The target was a bacterial GIY-YIG domain-containing protein.

Target sequence: MARWFCYLLECADGSLYTGITPALERRVRRHNDGSASKYTRARRPVRLVWAEPWPDRASASRREWHVKRLPRVAKRTLALRGAETR

Starting nanobody, numbered sequentially along its chain: QVQLVESGGGLVQPGGSLRLSCAASGFTLSDYDMGWFRQDPGKEREFVAALSSSGRRTAYADSVKGRFTISRDNAKNTLYLQMNNPKPEDTAVYYCARFLVNTIYYDTGLVDYWGQGTQVTVSS

Structure prediction before any mutation:
Amino acid sequence: MARWFCYLLECADGSLYTGITPALERRVRRHNDGSASKYTRARRPVRLVWAEPWPDRASASRREWHVKRLPRVAKRTLALRGAETR
Amino acid sequence: QVQLVESGGGLVQPGGSLRLSCAASGFTLSDYDMGWFRQDPGKEREFVAALSSSGRRTAYADSVKGRFTISRDNAKNTLYLQMNNPKPEDTAVYYCARFLVNTIYYDTGLVDYWGQGTQVTVSS
Repeated sequence: MARWFCYLLECADGSLYTGITPALERRVRRHNDGSASKYTRARRPVRLVWAEPWPDRASASRREWHVKRLPRVAKRTLALRGAETR
Repeated sequence: QVQLVESGGGLVQPGGSLRLSCAASGFTLSDYDMGWFRQDPGKEREFVAALSSSGRRTAYADSVKGRFTISRDNAKNTLYLQMNNPKPEDTAVYYCARFLVNTIYYDTGLVDYWGQGTQVTVSS
């Protein structure tokens, strides 16, 4: 079965964009070439700062809904868990 | 242009040792989380070991923990896998991998570059 990801991008203005995709590398390229969303097109370059695998699109979508509603500090905390802070 | 080139594979006896190398070019190895995966014919690649960009965190598949050690040499821009006490079930093609993002999820969909692979065969 296809794997889905819920992800966060850091935009050039420091804002965070939440999305889902079955293909992370392609999706990030589409954001940076301006063909993915109006929000990120205006705030390029963007970089991937967090991603989380999910078994299907429905579960990734439920996670996306939750992550979008997190305060900025909580979204930053998700990104930091993937990076060593010390 | 990003490249990962594995070497050091070959035939090894059970209980012996082998060290795999992955020479990276086109990027600085220590800027990325890096890993090793392996693959049997007809199967999906499976996680073996990972090293965080800082070098302070390592992770291992349960099947290799205590026997394999991931490390790197930043001056040589090279990642290593030390394989001690290999077993016949460790026979596989071994791949060096660069992760798209710093992660604790060692999923192949989070890999943006793979090496060509090096065969390791553990004789019975």

Every structure and binding effect described here was predicted by computation, not measured.

The first mutant carried R56Y in the binder's CDR2, where arginine had hydrogen-bonded to the backbone of target R86. Predicted binding was greatly weakened relative to the starting design. No reliable pose emerged, perhaps because a rigid tyrosine could not reach the backbone as the flexible arginine had.

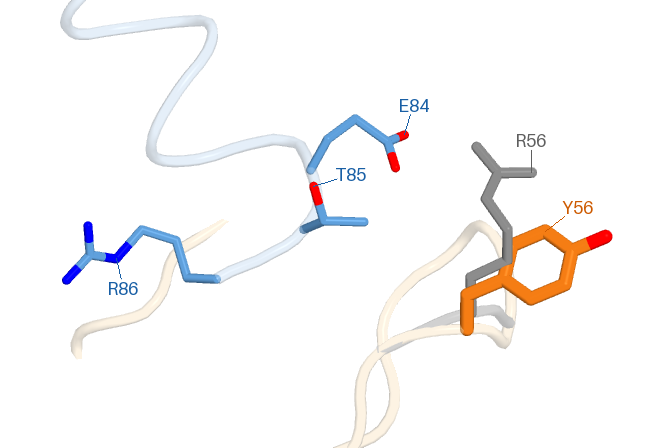
R56Y near target E84, T85 and R86, with the old side chain gray, the new one orange and the target's residues blue. Each close-up shows one of several predicted models, with close polar atoms joined by dashes; the text follows the consensus of the predictions, so the two can differ.

The next mutant combined R57N in CDR2 with Y105I in CDR3. The arginine had rested against target E84, while the tyrosine had hydrogen-bonded to target E52 and lain against E52 and P53. With both swapped in, the nanobody ended up a far weaker predicted binder, lacking a dependable pose. Isoleucine could not supply the tyrosine's hydrogen bond, although either replacement might have been responsible.

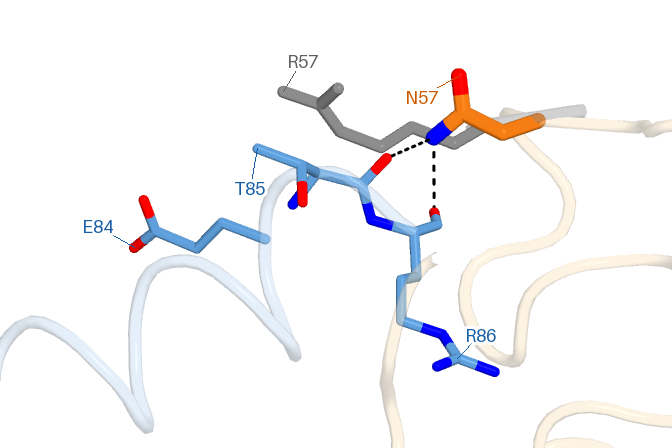
R57N near target E84, T85 and R86.

D107P and L110K came together in CDR3. The aspartate had formed a salt bridge with target R3 and touched F5, and the leucine had sat against target F5 and L24. Next to the starting design, this mutant was predicted to bind far worse. It could not be placed with confidence. Removing a charge pair and bringing lysine to a hydrophobic patch were both plausible causes.

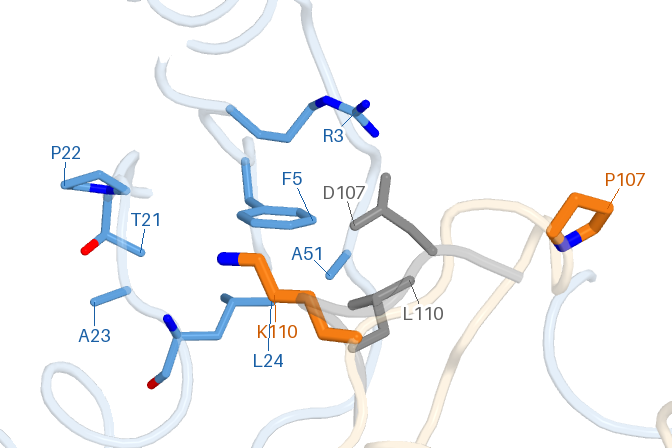
D107P and L110K, overlaid on the earlier pose, near target R3, F5 and L24.

D33H replaced a CDR1 aspartate that had only grazed target G82. With this replacement made, binding was expected to be better, and the mutant became the best design so far. The histidine held no consistent contact with the target, so the contacts left the gain unexplained.

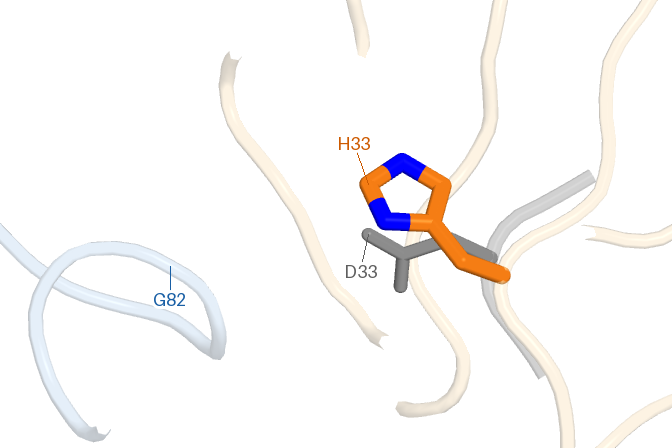
D33H near target G82.

N102H and D112Q were then made in CDR3, where the asparagine had leaned on target A83 and the aspartate had scarcely reached target E25. Carrying both, the nanobody was a stronger predicted binder than the best design so far, and both were kept. H102 lay against target T85 and R86, and Q112 hydrogen-bonded to target E25. The pose shifted, with binder S52 and S54 trading hydrogen bonds to target E84 for bonds to the R86 backbone. Replacing an acid near E25 with a neutral donor may have helped, but neither replacement was tested alone.

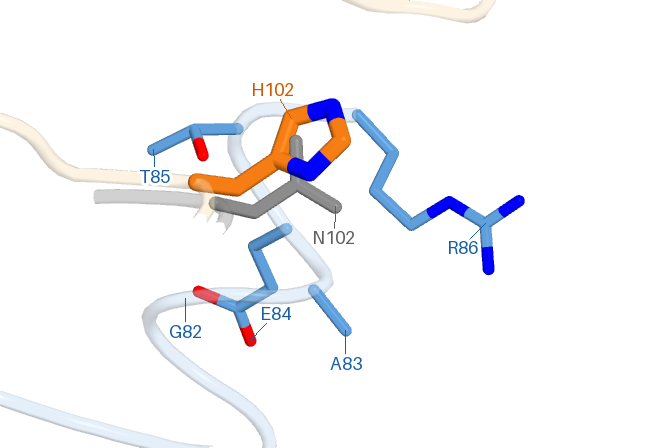
N102H near target A83, T85 and R86.

R57N was next tried by itself. By now the binder's arginine hydrogen-bonded to the backbone of target E84 and touched E84 and T85. Predicted binding was essentially unchanged relative to the best design so far, which stayed in place. Asparagine bonded to the backbones of target E84 and R86, suggesting that hydrogen bonding mattered more here than charge. This also cast suspicion on Y105I in the earlier pair, though the background differed.

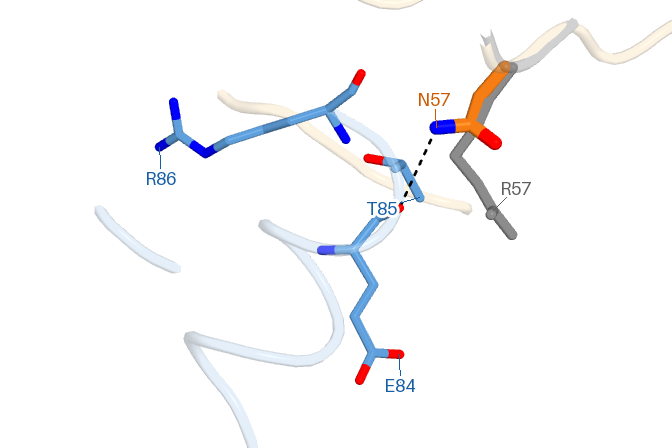
R57N beside target E84, T85 and R86.

D107G removed the CDR3 side chain that had paired with target R3 and touched F5. Swapping in glycine left a much weaker binder in the prediction. No trustworthy pose remained, probably reflecting the missing salt bridge and perhaps a looser loop.

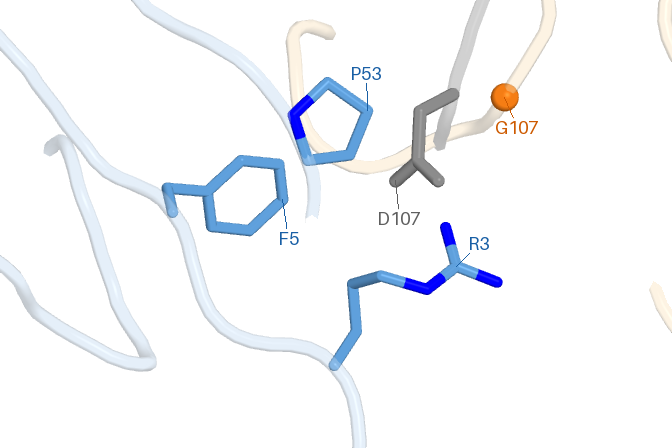
D107G, overlaid on the earlier pose, near target R3, F5 and P53.

Another mutant joined S53N in CDR2 to L100R in CDR3. The serine had brushed target R86, and the leucine had nestled against target L24 and E25. Beside the best design so far, it was predicted to bind much worse. N53 made no lasting contact, while R100 formed a salt bridge with target E25 and touched L48 instead of L24. The pose moved, and binder S52 and S54 lost their bonds to the target's R86 backbone. The new charge pair apparently did not make up for these losses, whichever replacement caused them.

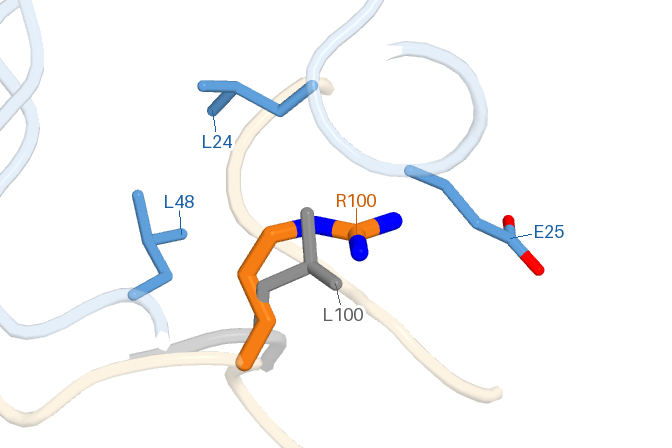
L100R near target L24, E25 and L48.

Y105L was paired with Y113D, both in CDR3. The first tyrosine had bonded to target E52 and covered P53, whereas the second had no regular target contact. With these made, binding was expected to be far poorer. The model gave no convincing pose. Leucine lacked both the ring and the hydroxyl of Y105, a likely cost, though Y113D might also have disturbed the loop.

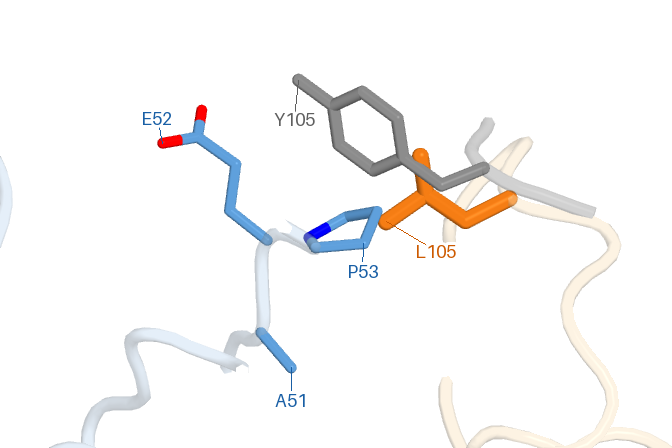
Y105L near target A51, E52 and P53.

S54D in CDR2 and Q112V in CDR3 replaced two hydrogen-bonding residues, the serine bonded to the backbone of target R86 and the glutamine to target E25. Carrying them, the nanobody was predicted to be a much weaker binder than the best design so far. D54 had no stable contact, V112 touched target E25 without bonding to it, and binder S52 let go of target R86. Neither new side chain would normally donate a hydrogen bond, which could explain the loss, but their shares could not be separated.

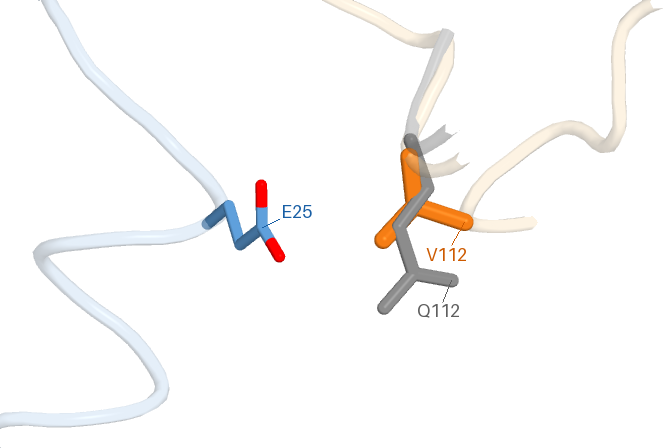
Q112V near target E25.

D107E lengthened the CDR3 acid that had contacted target R3 and F5. Computed binding was about level with the best design so far, and the aspartate was retained. Glutamate preserved the salt bridge with target R3 and touched P53 rather than F5. Set against the glycine mutant, this suggested that the charge counted for more than the exact fit.

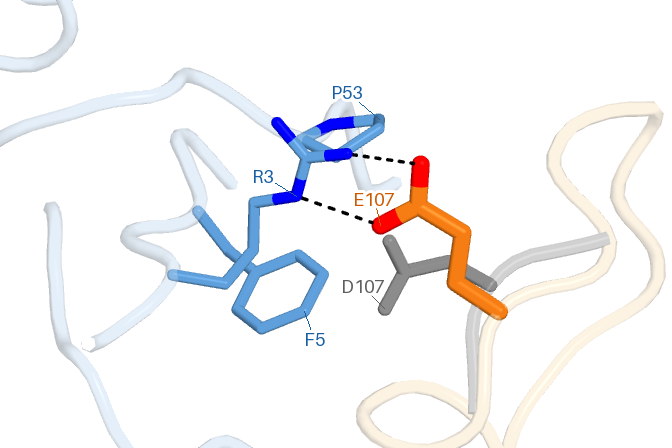
D107E near target R3, F5 and P53.

T103V altered a CDR3 threonine that had only skimmed target A51 and T85. With valine swapped in, the nanobody came out a far weaker predicted binder, with no credible pose. Such faint contacts did not explain the result. Since the two side chains are similar in shape, the hydroxyl may have helped to organize the loop.

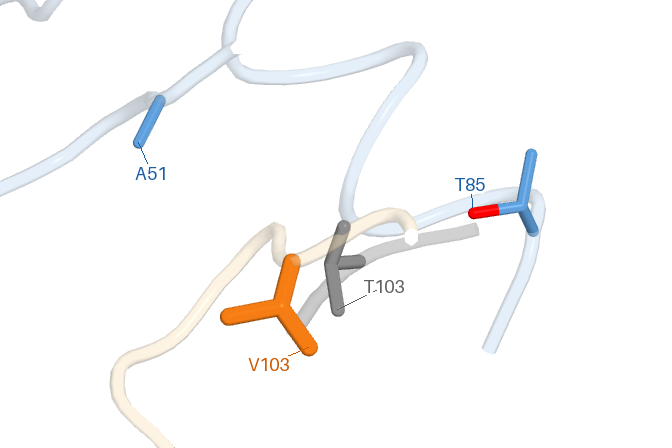
T103V near target A51 and T85.

Q112K replaced the CDR3 glutamine that had hydrogen-bonded to target E25. Compared with the best design so far, the mutant bound worse in the prediction, even though lysine formed a salt bridge with that glutamate. The pairing may not have repaid the cost of stripping water from a charged, flexible side chain.

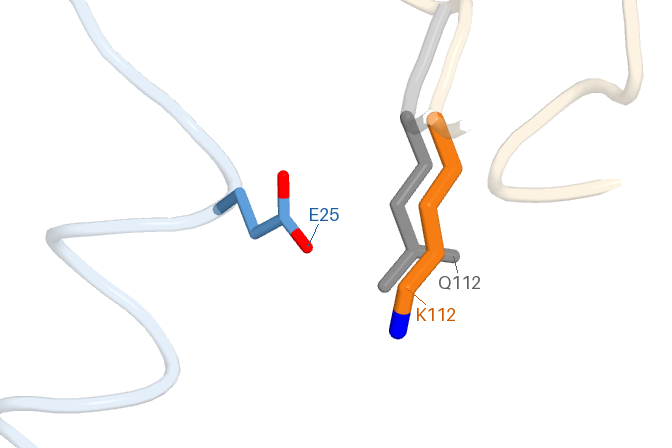
Q112K near target E25.

S52G removed a CDR2 side chain at a position that had touched target R86 and hydrogen-bonded to its backbone. Once it was made, binding was expected to be better, and this mutant became the best design so far. Glycine barely reached target T85 and R86, but binder H33 now met target T85 and binder D107 met target P53. The freed space may have allowed a closer fit worth more than the lost bond.

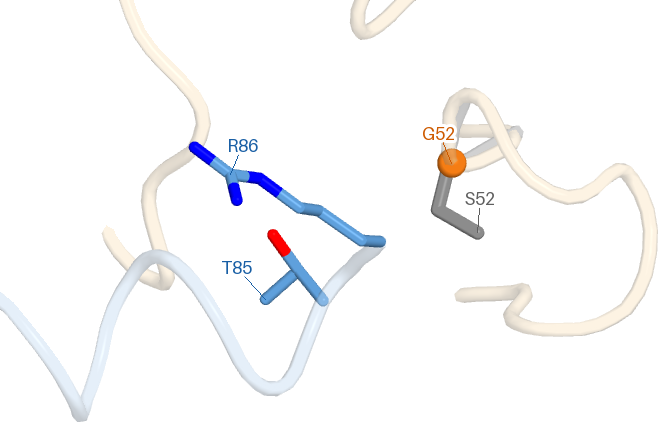
S52G near target T85 and R86.

R57K exchanged the CDR2 arginine that had bonded to the backbone of target E84 and lain along T85 and R86. Carrying lysine, the nanobody was predicted to bind no differently from the best design so far, and arginine stayed. Lysine reproduced those contacts, consistent with a position that accepted several hydrogen-bond donors.

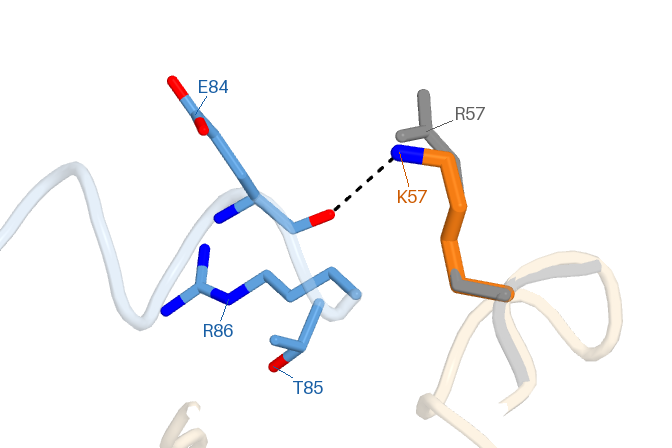
R57K near target E84, T85 and R86.

I104V shortened a CDR3 residue that had made only glancing contact with target R81 and T85. Predicted binding was effectively unchanged, and the replacement was not kept. Valine was just as peripheral, so the missing methyl group had probably contributed little.

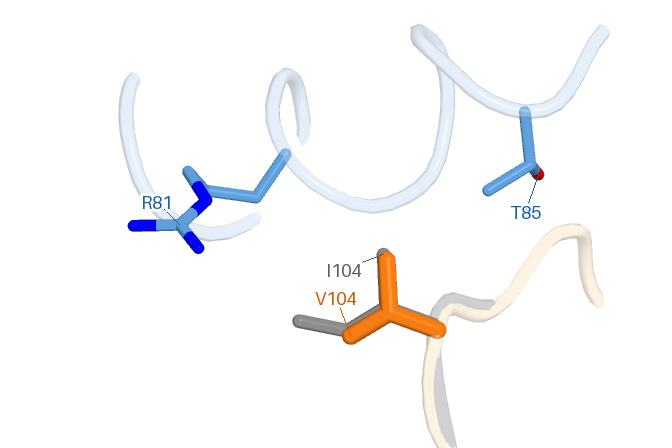
I104V near target R81 and T85.

Y105D replaced, on its own, the CDR3 tyrosine that had bonded to target E52 and rested on P53. Swapping in aspartate produced a far weaker predicted binder, for which no reliable pose was found. It probably both forfeited the ring's packing and set a negative charge near the target's glutamate.

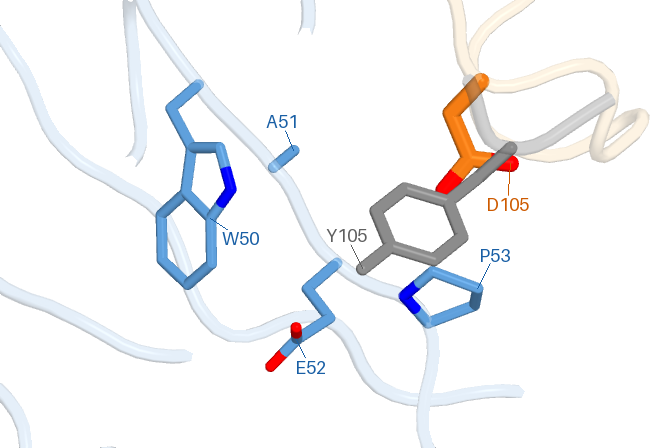
Y105D, overlaid on the earlier pose, near target A51, E52 and P53.

The best design overall carried D33H, S52G, N102H and D112Q. It was predicted to bind far better than the starting nanobody, with a confidently modelled interface.

Final sequence: QVQLVESGGGLVQPGGSLRLSCAASGFTLSDYHMGWFRQDPGKEREFVAALGSSGRRTAYADSVKGRFTISRDNAKNTLYLQMNNPKPEDTAVYYCARFLVHTIYYDTGLVQYWGQGTQVTVSS

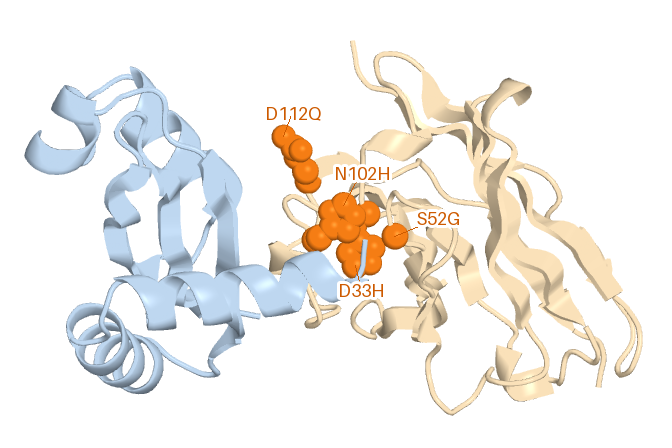
The final complex, with the target pale blue, the binder pale orange and side chains that differ from the start as orange spheres.

The predictions favored a binder that met this target chiefly through CDR3. They favored tyrosine at binder position 105 for target E52 and P53, an acid at 107 for target R3, and neutral glutamine at 112 for target E25. Binder L100, V101 and L110 covered the hydrophobic target residues F5, L24, L48 and V49, although the leucines were replaced only in pairs with other changes and the valine never. At the target's C-terminal end, the preferred arrangement had hydrogen-bond donors at binder positions 54 and 57, glycine at 52, and histidines at 33 and 102.

The predictions argued against removing the acid at binder position 107, replacing Y105, or introducing R56Y or T103V. They also gave no support to positive charges aimed at target E25, since both mutants that gained a salt bridge there were computed to bind less well.